Side-chain replacements in a nanobody against a MoaD/ThiS family protein

The target is a MoaD/ThiS family protein from Desulfuromonadales: MRVNVRCFGTLEKFQKGTKPWEMPLGATVNEITQIMGVKPDEVKIAFVNHREVPLNTLLHEGDEVGLSPKTGGM

The starting nanobody, numbered sequentially along its chain, is: QVQLQESGGGVVGPGGSLRLACAFSGRSLSNANVAWFRQTPGEERDFVAAITGEDDSTSYGDFVEGRFTITRDNAKNTVNLQMNFLKPEDTADYYCAALTEGSPYLLYVYWGQGTQVTVSS

Co-folded model of the target and the binder:
């Protein structure tokens, strides 16, 4: 299963280039954050295909994953 | 051909220590992000620890409470998890995962087969 991962704001330092990720079927958004080394409290908002989703959301082929940090006024 | 393998699991008493190793056959871990997870039957997989390939920065799950340490050993091509002050609640299958370049076009997440840790009273 191939997914695209994009990190925003302070999470950009975790971005591993622009290549898609090949992951096993049944992977979740949260597993991406954990493998990237993002601390549990650093992700405030996750997106899949431009929609905000819970971190336990299952991923599917071709999904566009967006990760955004906790923001103080946004 | 390319395989990630855990070792070092076993049975210990409460308060004991174990050292797990995550090894990659045929591929270097030196720039890989590596994470440890654990799972008990019928439950969701829990995040244990991660180490980044960029600068070896680390993160830990809340339940670790300073008891575990993840380290990279490039000379042995391993990532290790030192587990101290083990509790019965730490009983689980422990898995490592590695994110690294798989081709010019893709990053790959490789998973190990798991190693059992049992903390018995």
């Amino acid at each position: 299963m191939r997914v695209n991962v994009r990190c925003f704001g302070t999470l950009e330092k975790f971005q591993k280039g622009t290549k898609p990720w090949e992951m096993p079927l049944g992977a979740t958004v949260n597993e991406i954050t954990q493998i990237m080394g993002v601390k549990p409290d650093e992700v405030k908002i996750a997106f899949v295909n431009h929609r905000e989703v819970p971190l336990n959301t299952l991923l599917h082929e071709g999904d566009e994953v967006g990760l955004s940090p906790k923001t103080g006024g946004m | 051909q390319v395989q990630l393998q855990e070792s070092g699991g076993g049975v210990v008493g409460p308060g004991g220590s174990l050292r797990l190793a995550c090894a990659f056959s045929g591929r270097s871990l030196s720039n890989a992000n590596v994470a440890w997870f654990r799972q008990t039957p019928g439950e969701e997989r829990d995040f244990v620890a991660a180490i980044t390939g960029e600068d070896d920065s680390t993160s830990y799950g809340d339940f670790v409470e300073g008891r575990f340490t993840i380290t990279r050993d490039n000379a042995k091509n391993t990532v290790n998890l030192q587990m101290n002050f083990l509790k019965p609640e730490d009983t689980a299958d422990y898995y490592c995962a590695a994110l690294t370049e798989g081709s010019p076009y893709l990053l790959y997440v490789y998973w190990g087969q798991g190693t059992q840790v049992t903390v018995s009273s």

All structures and binding outcomes here are a computer model's predictions about the interface, not measurements.

1. What happens on changing the binder's leucine 99 to isoleucine? This CDR3 residue rests against the target's Lys16, Trp21 and Ile35. The design ranks far worse than the start, which remains the current lead. The model finds no reliable placement for the binder. The two side chains are equal in size and both hydrophobic, so the likely problem is shape, as isoleucine branches closer to the backbone.

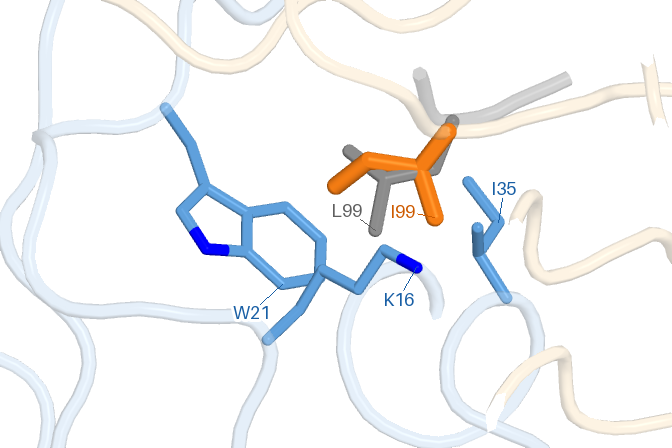
Leucine 99 to isoleucine, with the old side chain in gray, the new one in orange and the target's Lys16, Trp21 and Ile35 in blue. The close-ups each come from a single predicted structure, whose polar contacts are dashed; only those that persist from model to model count as bonds in the text.

2. How does the binder respond to changing alanine 35 to leucine, threonine 52 to phenylalanine and proline 104 to tyrosine? Ala35 in CDR1 contacts target Ile35, Thr52 in CDR2 grazes target Met36 and Gly37, and the backbone of Pro104 in CDR3 hydrogen-bonds to target Lys19. Predicted binding is greatly reduced, and the replacements are dropped. No dependable complex emerges. All three add bulk, so crowding is plausible, though none can be singled out.

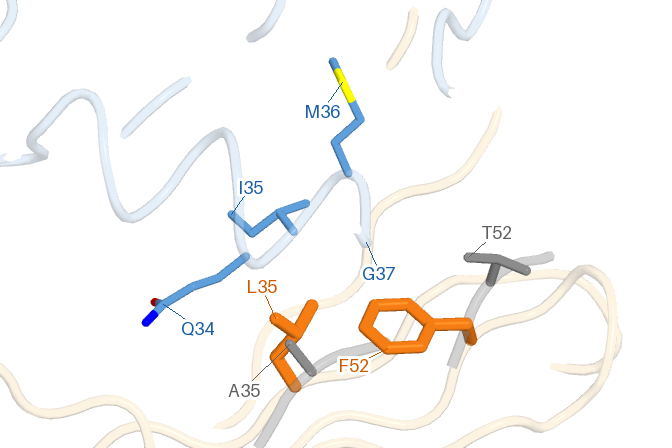
Alanine 35 to leucine and threonine 52 to phenylalanine, beside target residues Gln34 to Gly37.

3. What about asparagine 31 to threonine, asparagine 33 to serine and proline 104 to glutamate? In CDR1, Asn31 brushes target Lys16, while Asn33 hydrogen-bonds to that lysine and to the target backbone at Ile35 and Met36. Pro104 makes its backbone bond to target Lys19. The modelled interaction gets much weaker, so the current lead stands. Glu104 keeps the backbone bond, but Thr31 has no steady contact and Ser33 bonds only to Lys16. Serine may be too short to bridge both sites, although this round does not isolate it.

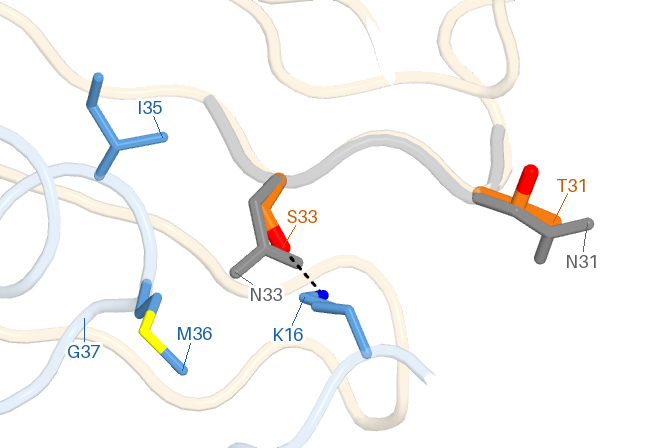
Asparagine 33 to serine and asparagine 31 to threonine, near target Lys16, Ile35 and Met36.

4. What comes of changing tyrosine 108 to aspartate? This CDR3 tyrosine lies against target Glu22. The variant ranks worse and is set aside. The binder shifts, with Asp108 forming a salt bridge to target Lys19, while binder Asn33 and Leu99 lose contacts with target Lys16. Repulsion between the new aspartate and Glu22 may drive the move.

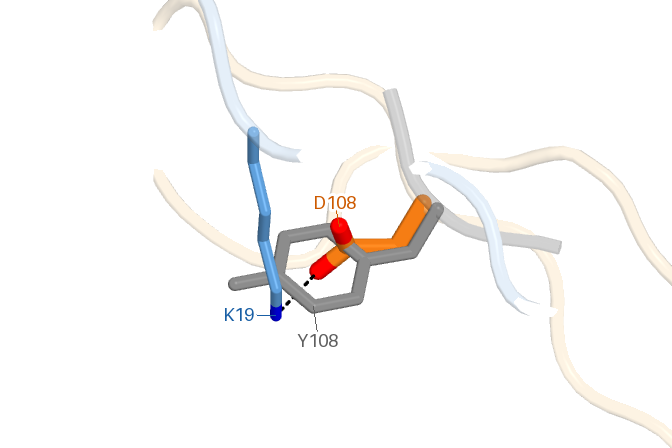
Tyrosine 108 to aspartate with target Lys19, the old binder laid onto the new pose.

5. What is the effect of threonine 58 to serine? Thr58 in CDR2 only skims target Lys39. Predicted binding is essentially unchanged, and threonine stays. Serine skims the same lysine, though neighbouring binder Ser59 loses its contact there. The threonine's methyl group appears to matter little.

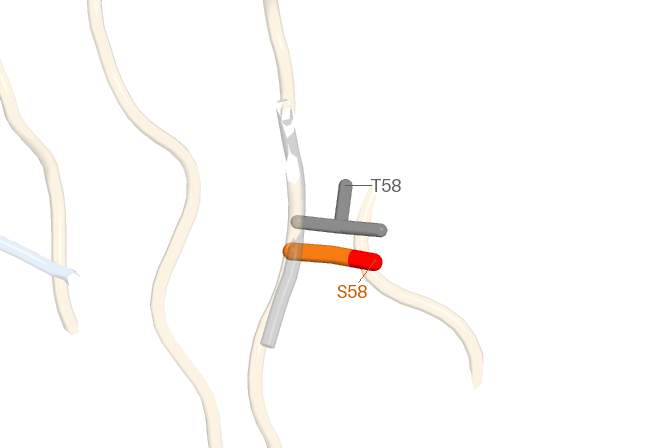
Threonine 58 to serine, with no target residue close enough to draw.

6. How does tyrosine 108 to lysine fare? Here again the ring being replaced lies against target Glu22. The design ranks better and becomes the current lead. Lys108 still rests on Glu22, while binder Ser103 loses a backbone hydrogen bond to target Lys19. No salt bridge appears at 108 in this model, but a positive charge probably suits the nearby glutamate, which would also fit the result with aspartate.

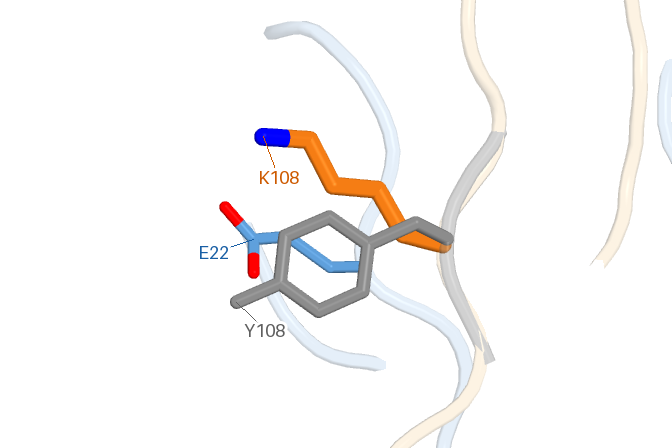
Tyrosine 108 to lysine, beside target Glu22.

7. What follows from glycine 53 to lysine, serine 59 to glutamate and leucine 107 to methionine? In CDR2, Gly53 has no steady partner and Ser59 touches target Lys39. Leu107 in CDR3 sits against target Lys16 and Trp21, pairing its backbone with Pro20 and Glu22. The modelled interaction gets weaker, and nothing is kept. Lys53 grazes target Lys16, Glu59 stays on Lys39, and Met107 retains leucine's contacts while adding Lys19. These contacts do not clearly explain the decline.

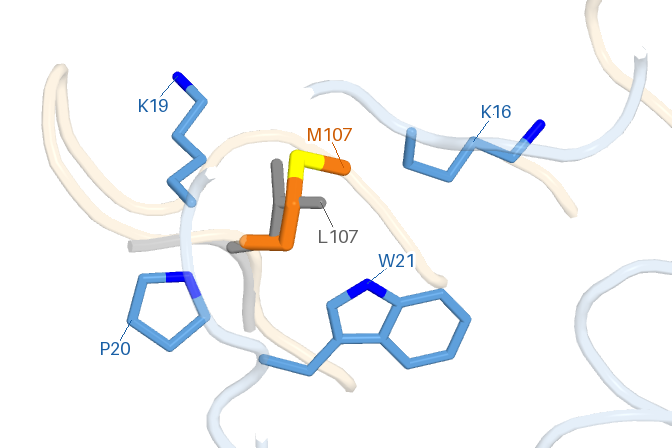
Leucine 107 to methionine, among target Lys16, Lys19, Pro20 and Trp21.

8. What if the only replacement is asparagine 33 to arginine? Asn33 links target Lys16 with the backbone of Ile35 and Met36 through hydrogen bonds. This variant ranks far worse and is discarded. Arg33 reaches target Phe14 and keeps Met36, but gives up the bonds to Lys16 and Ile35. A compact amide seems to fit this spacing better than a long, positive side chain next to a lysine.

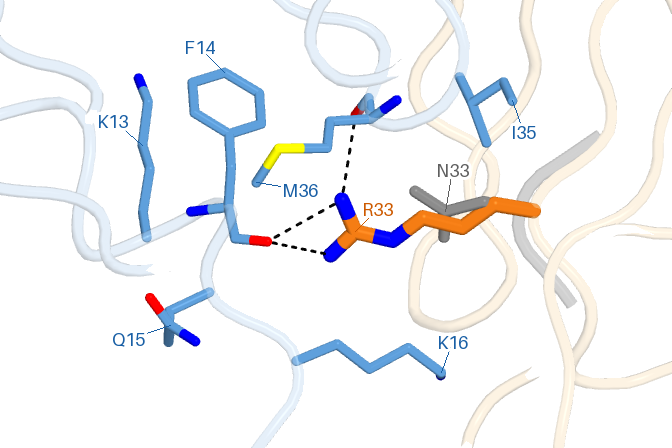
Asparagine 33 to arginine, with target residues including Phe14, Lys16, Ile35 and Met36.

9. How does asparagine 31 to valine compare? In the current lead, Asn31 uses its backbone to hydrogen-bond to target Lys16. The ranking is about the same, and asparagine is retained. Valine makes the same bond, presumably because a backbone contact asks little of the side chain.

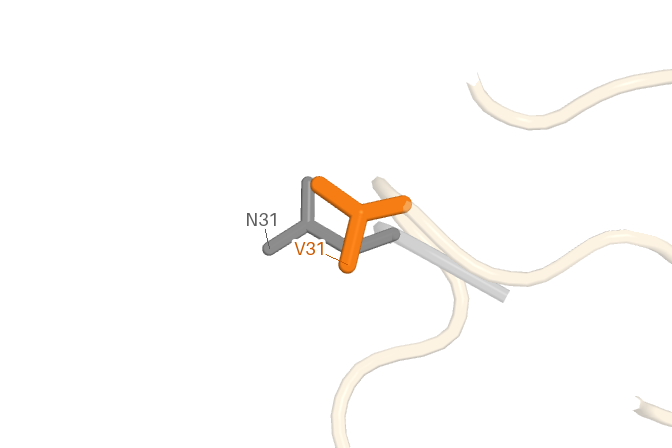
Asparagine 31 to valine, with no target residue near enough to show.

10. What do serine 59 to lysine, leucine 99 to isoleucine and leucine 106 to aspartate do together? Ser59 touches target Lys39, Leu99 meets target Lys16, Trp21 and Ile35, and Leu106 in CDR3 lies across target Arg2, Pro20 and Glu22. Predicted binding is sharply reduced, leaving the current lead in place. The model cannot settle on a complex. Ile99 was very costly alone in round 1 and may be enough to explain this, so the other two cannot be judged.

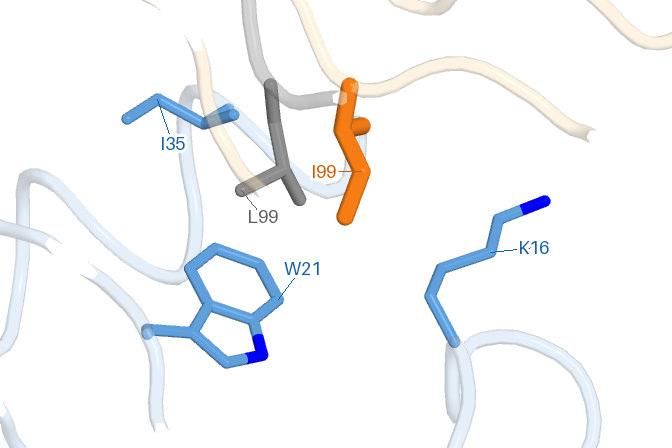
Leucine 99 to isoleucine, beside target Lys16, Trp21 and Ile35.

11. What results from leucine 99 to aspartate? The leucine is nestled against target Lys16, Trp21 and Ile35. The design ranks far worse and is not kept. It yields no trustworthy binding arrangement. Although a lysine is nearby, placing a charge against tryptophan and isoleucine probably sacrifices hydrophobic contact and deprives the carboxylate of water.

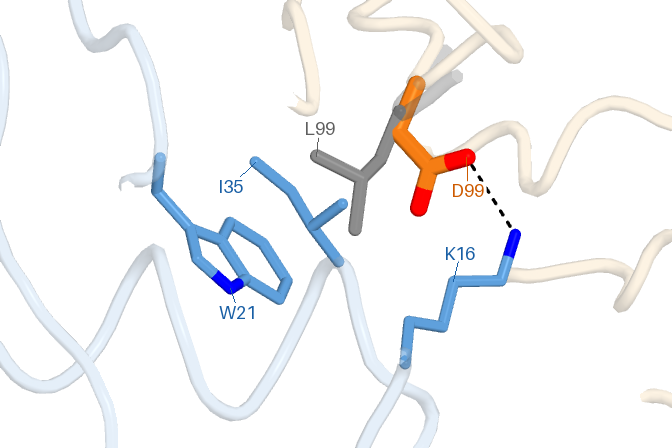
Leucine 99 to aspartate, beside target Lys16, Trp21 and Ile35.

12. How about threonine 52 to asparagine, leucine 99 to lysine and valine 109 to isoleucine? Thr52 brushes target Met36 and Gly37, and Leu99 occupies its site by target Trp21. Val109 in CDR3 contacts target Met23 and Ile35 and pairs backbones with Glu22. The modelled interaction becomes far weaker, and all three are dropped. There is no reliable structure to inspect. Losing Leu99 is a natural suspect given earlier rounds, but the others may contribute.

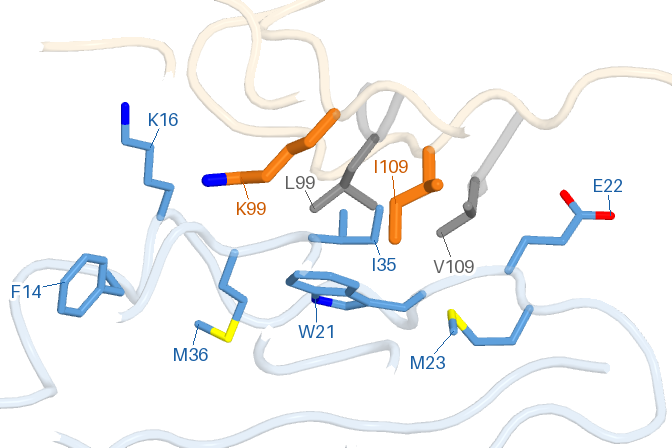
Valine 109 to isoleucine and leucine 99 to lysine, with target residues including Lys16, Trp21, Met23 and Ile35.

13. What happens with alanine 50 to glycine, alanine 97 to valine and glutamate 101 to aspartate? Ala50 in CDR2 lightly touches target Gln34 and Gly37. In CDR3, Ala97 has no steady contact and Glu101 forms a salt bridge with target Lys19. Predicted binding hardly moves, so the current lead stays. Gly50 makes no steady contact, Asp101 preserves the bridge, and Val97 reaches target Ile35 as binder Ala35 loses it. Gains and losses may cancel.

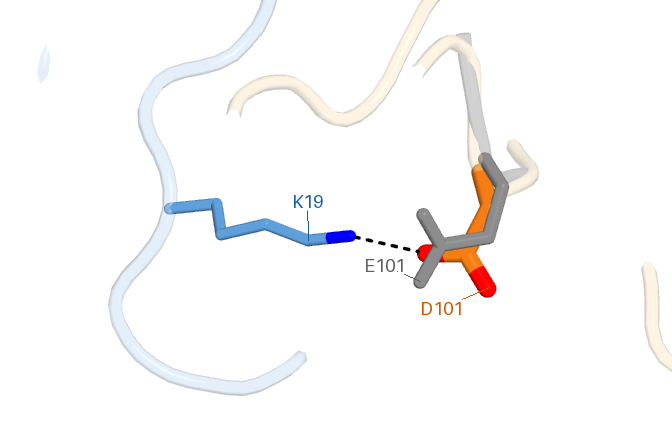
Glutamate 101 to aspartate, beside target Lys19.

14. Where do serine 59 to threonine, glutamate 101 to aspartate and glycine 102 to glutamate leave the design? Ser59 contacts target Lys39, Glu101 pairs with target Lys19, and Gly102 in CDR3 has no regular partner. Predicted binding is improved, and all three enter the current lead. Thr59 touches target Gly37 as well as Lys39, Asp101 keeps the salt bridge, and Glu102 finds no steady contact. Threonine's extra methyl group or the added negative charge facing a lysine-rich surface could help, but neither is tested alone.

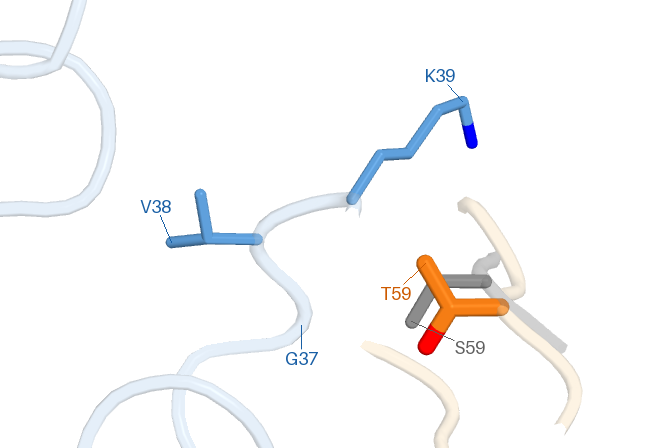
Serine 59 to threonine, beside target Gly37, Val38 and Lys39.

15. What does glutamate 54 to aspartate do? This CDR2 glutamate pairs with target Lys16 in the starting design but has no steady contact in the current lead. The variant ranks about level and is not adopted. Asp54 does form a salt bridge with Lys16, but competition from water may leave it worth little.

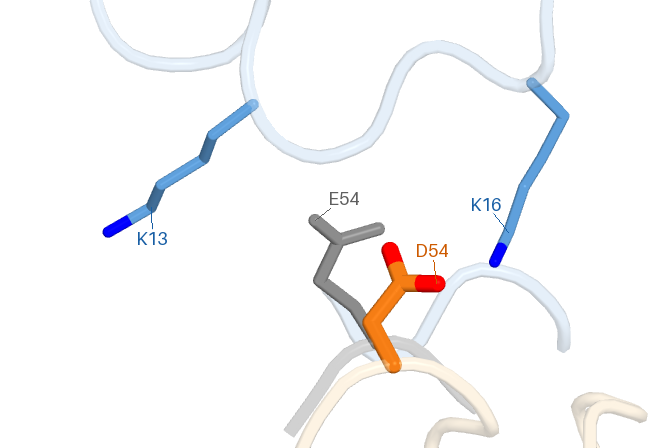
Glutamate 54 to aspartate, near target Lys13 and Lys16.

16. What if glutamate 54 to aspartate comes with leucine 29 to serine in CDR1 and threonine 100 to isoleucine in CDR3? None of the old residues consistently touches the target. The modelled interaction gets stronger, making this the current lead. Asp54 bridges to target Lys16, and binder Lys108 gains a salt bridge with target Glu22, while Ser29 and Ile100 make no steady contact. Since Asp54 alone made little difference, one or both companions may act indirectly, perhaps through loop shape.

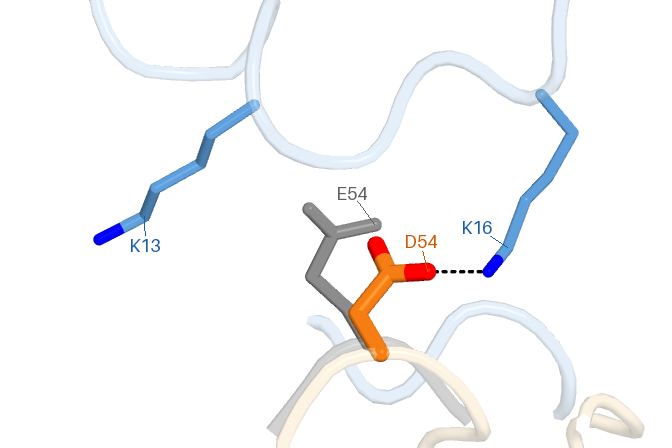
Glutamate 54 to aspartate, shown with target Lys13 and Lys16.

17. How do alanine 35 to leucine, aspartate 54 to leucine and lysine 108 to proline fare? Binder Ala35 touches target Ile35, and the other two form salt bridges with target Lys16 and Glu22, respectively. The design ranks far worse and is dropped. No convincing complex is predicted. Both bridging charges are gone, proline may distort the CDR3 backbone, and Leu35, also present in round 2, may be too large. These causes cannot be separated.

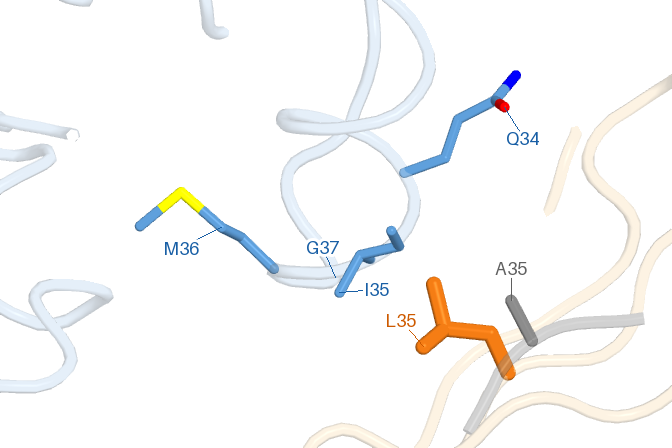
Alanine 35 to leucine, beside target residues Gln34 to Gly37.

18. What comes of tyrosine 105 to tryptophan, leucine 107 to valine and lysine 108 to asparagine? In CDR3, Tyr105 grazes target Lys19 and Pro20, Leu107 lies against target Lys16, Lys19 and Trp21, and Lys108 pairs with target Glu22. Predicted binding is much reduced, so the current lead holds. Trp105 and Val107 keep their predecessors' contacts, but Asn108 only brushes Glu22, and binder Asn33 loses its bond to target Lys16. The lost charge pairing probably contributes, though its share is unknown.

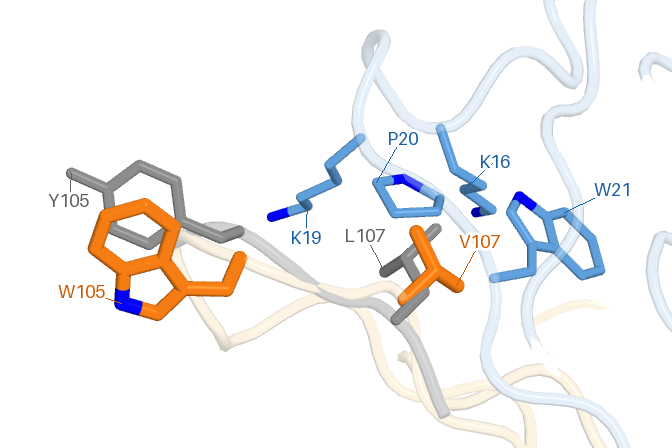
Leucine 107 to valine and tyrosine 105 to tryptophan, among target Lys16, Lys19, Pro20 and Trp21.

The best design overall comes from round 16 and ranks far better than the start. It carries Ser29, Asp54, Thr59, Ile100, Asp101, Glu102 and Lys108.

Its sequence is: QVQLQESGGGVVGPGGSLRLACAFSGRSSSNANVAWFRQTPGEERDFVAAITGDDDSTTYGDFVEGRFTITRDNAKNTVNLQMNFLKPEDTADYYCAALIDESPYLLKVYWGQGTQVTVSS

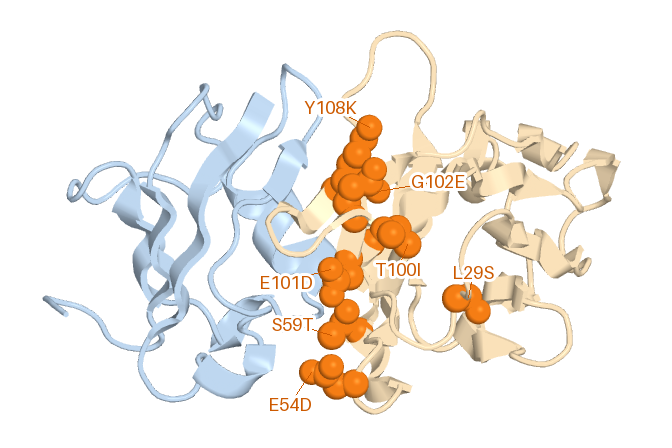
The final complex, with the target in pale blue, the binder in pale orange and side chains that differ from the start as orange spheres.

The predictions favor a binder whose CDR3 backbone, at positions 107 and 109, pairs with target Pro20 and Glu22, while hydrophobic Leu99, Leu107 and Val109 gather around target Trp21. They also favor a compact hydrogen-bonding amide at binder position 33. The binder's Ala35, Phe37 and Phe47 cover the target helix at Gln34 and Ile35, and its Trp111 meets target Pro24, though these framework aromatics are never varied.

Around this core, the favored design matches charges, with lysine at 108 facing target Glu22 and acidic residues at 54 and 101 facing target Lys16 and Lys19. Of the retained replacements, only Lys108 improves predicted binding on its own. The predictions argue against replacing Leu99, even with isoleucine, against arginine at 33 and against aspartate at 108. Extra bulk at binder position 35 also looks risky, although that evidence comes only from combined replacements.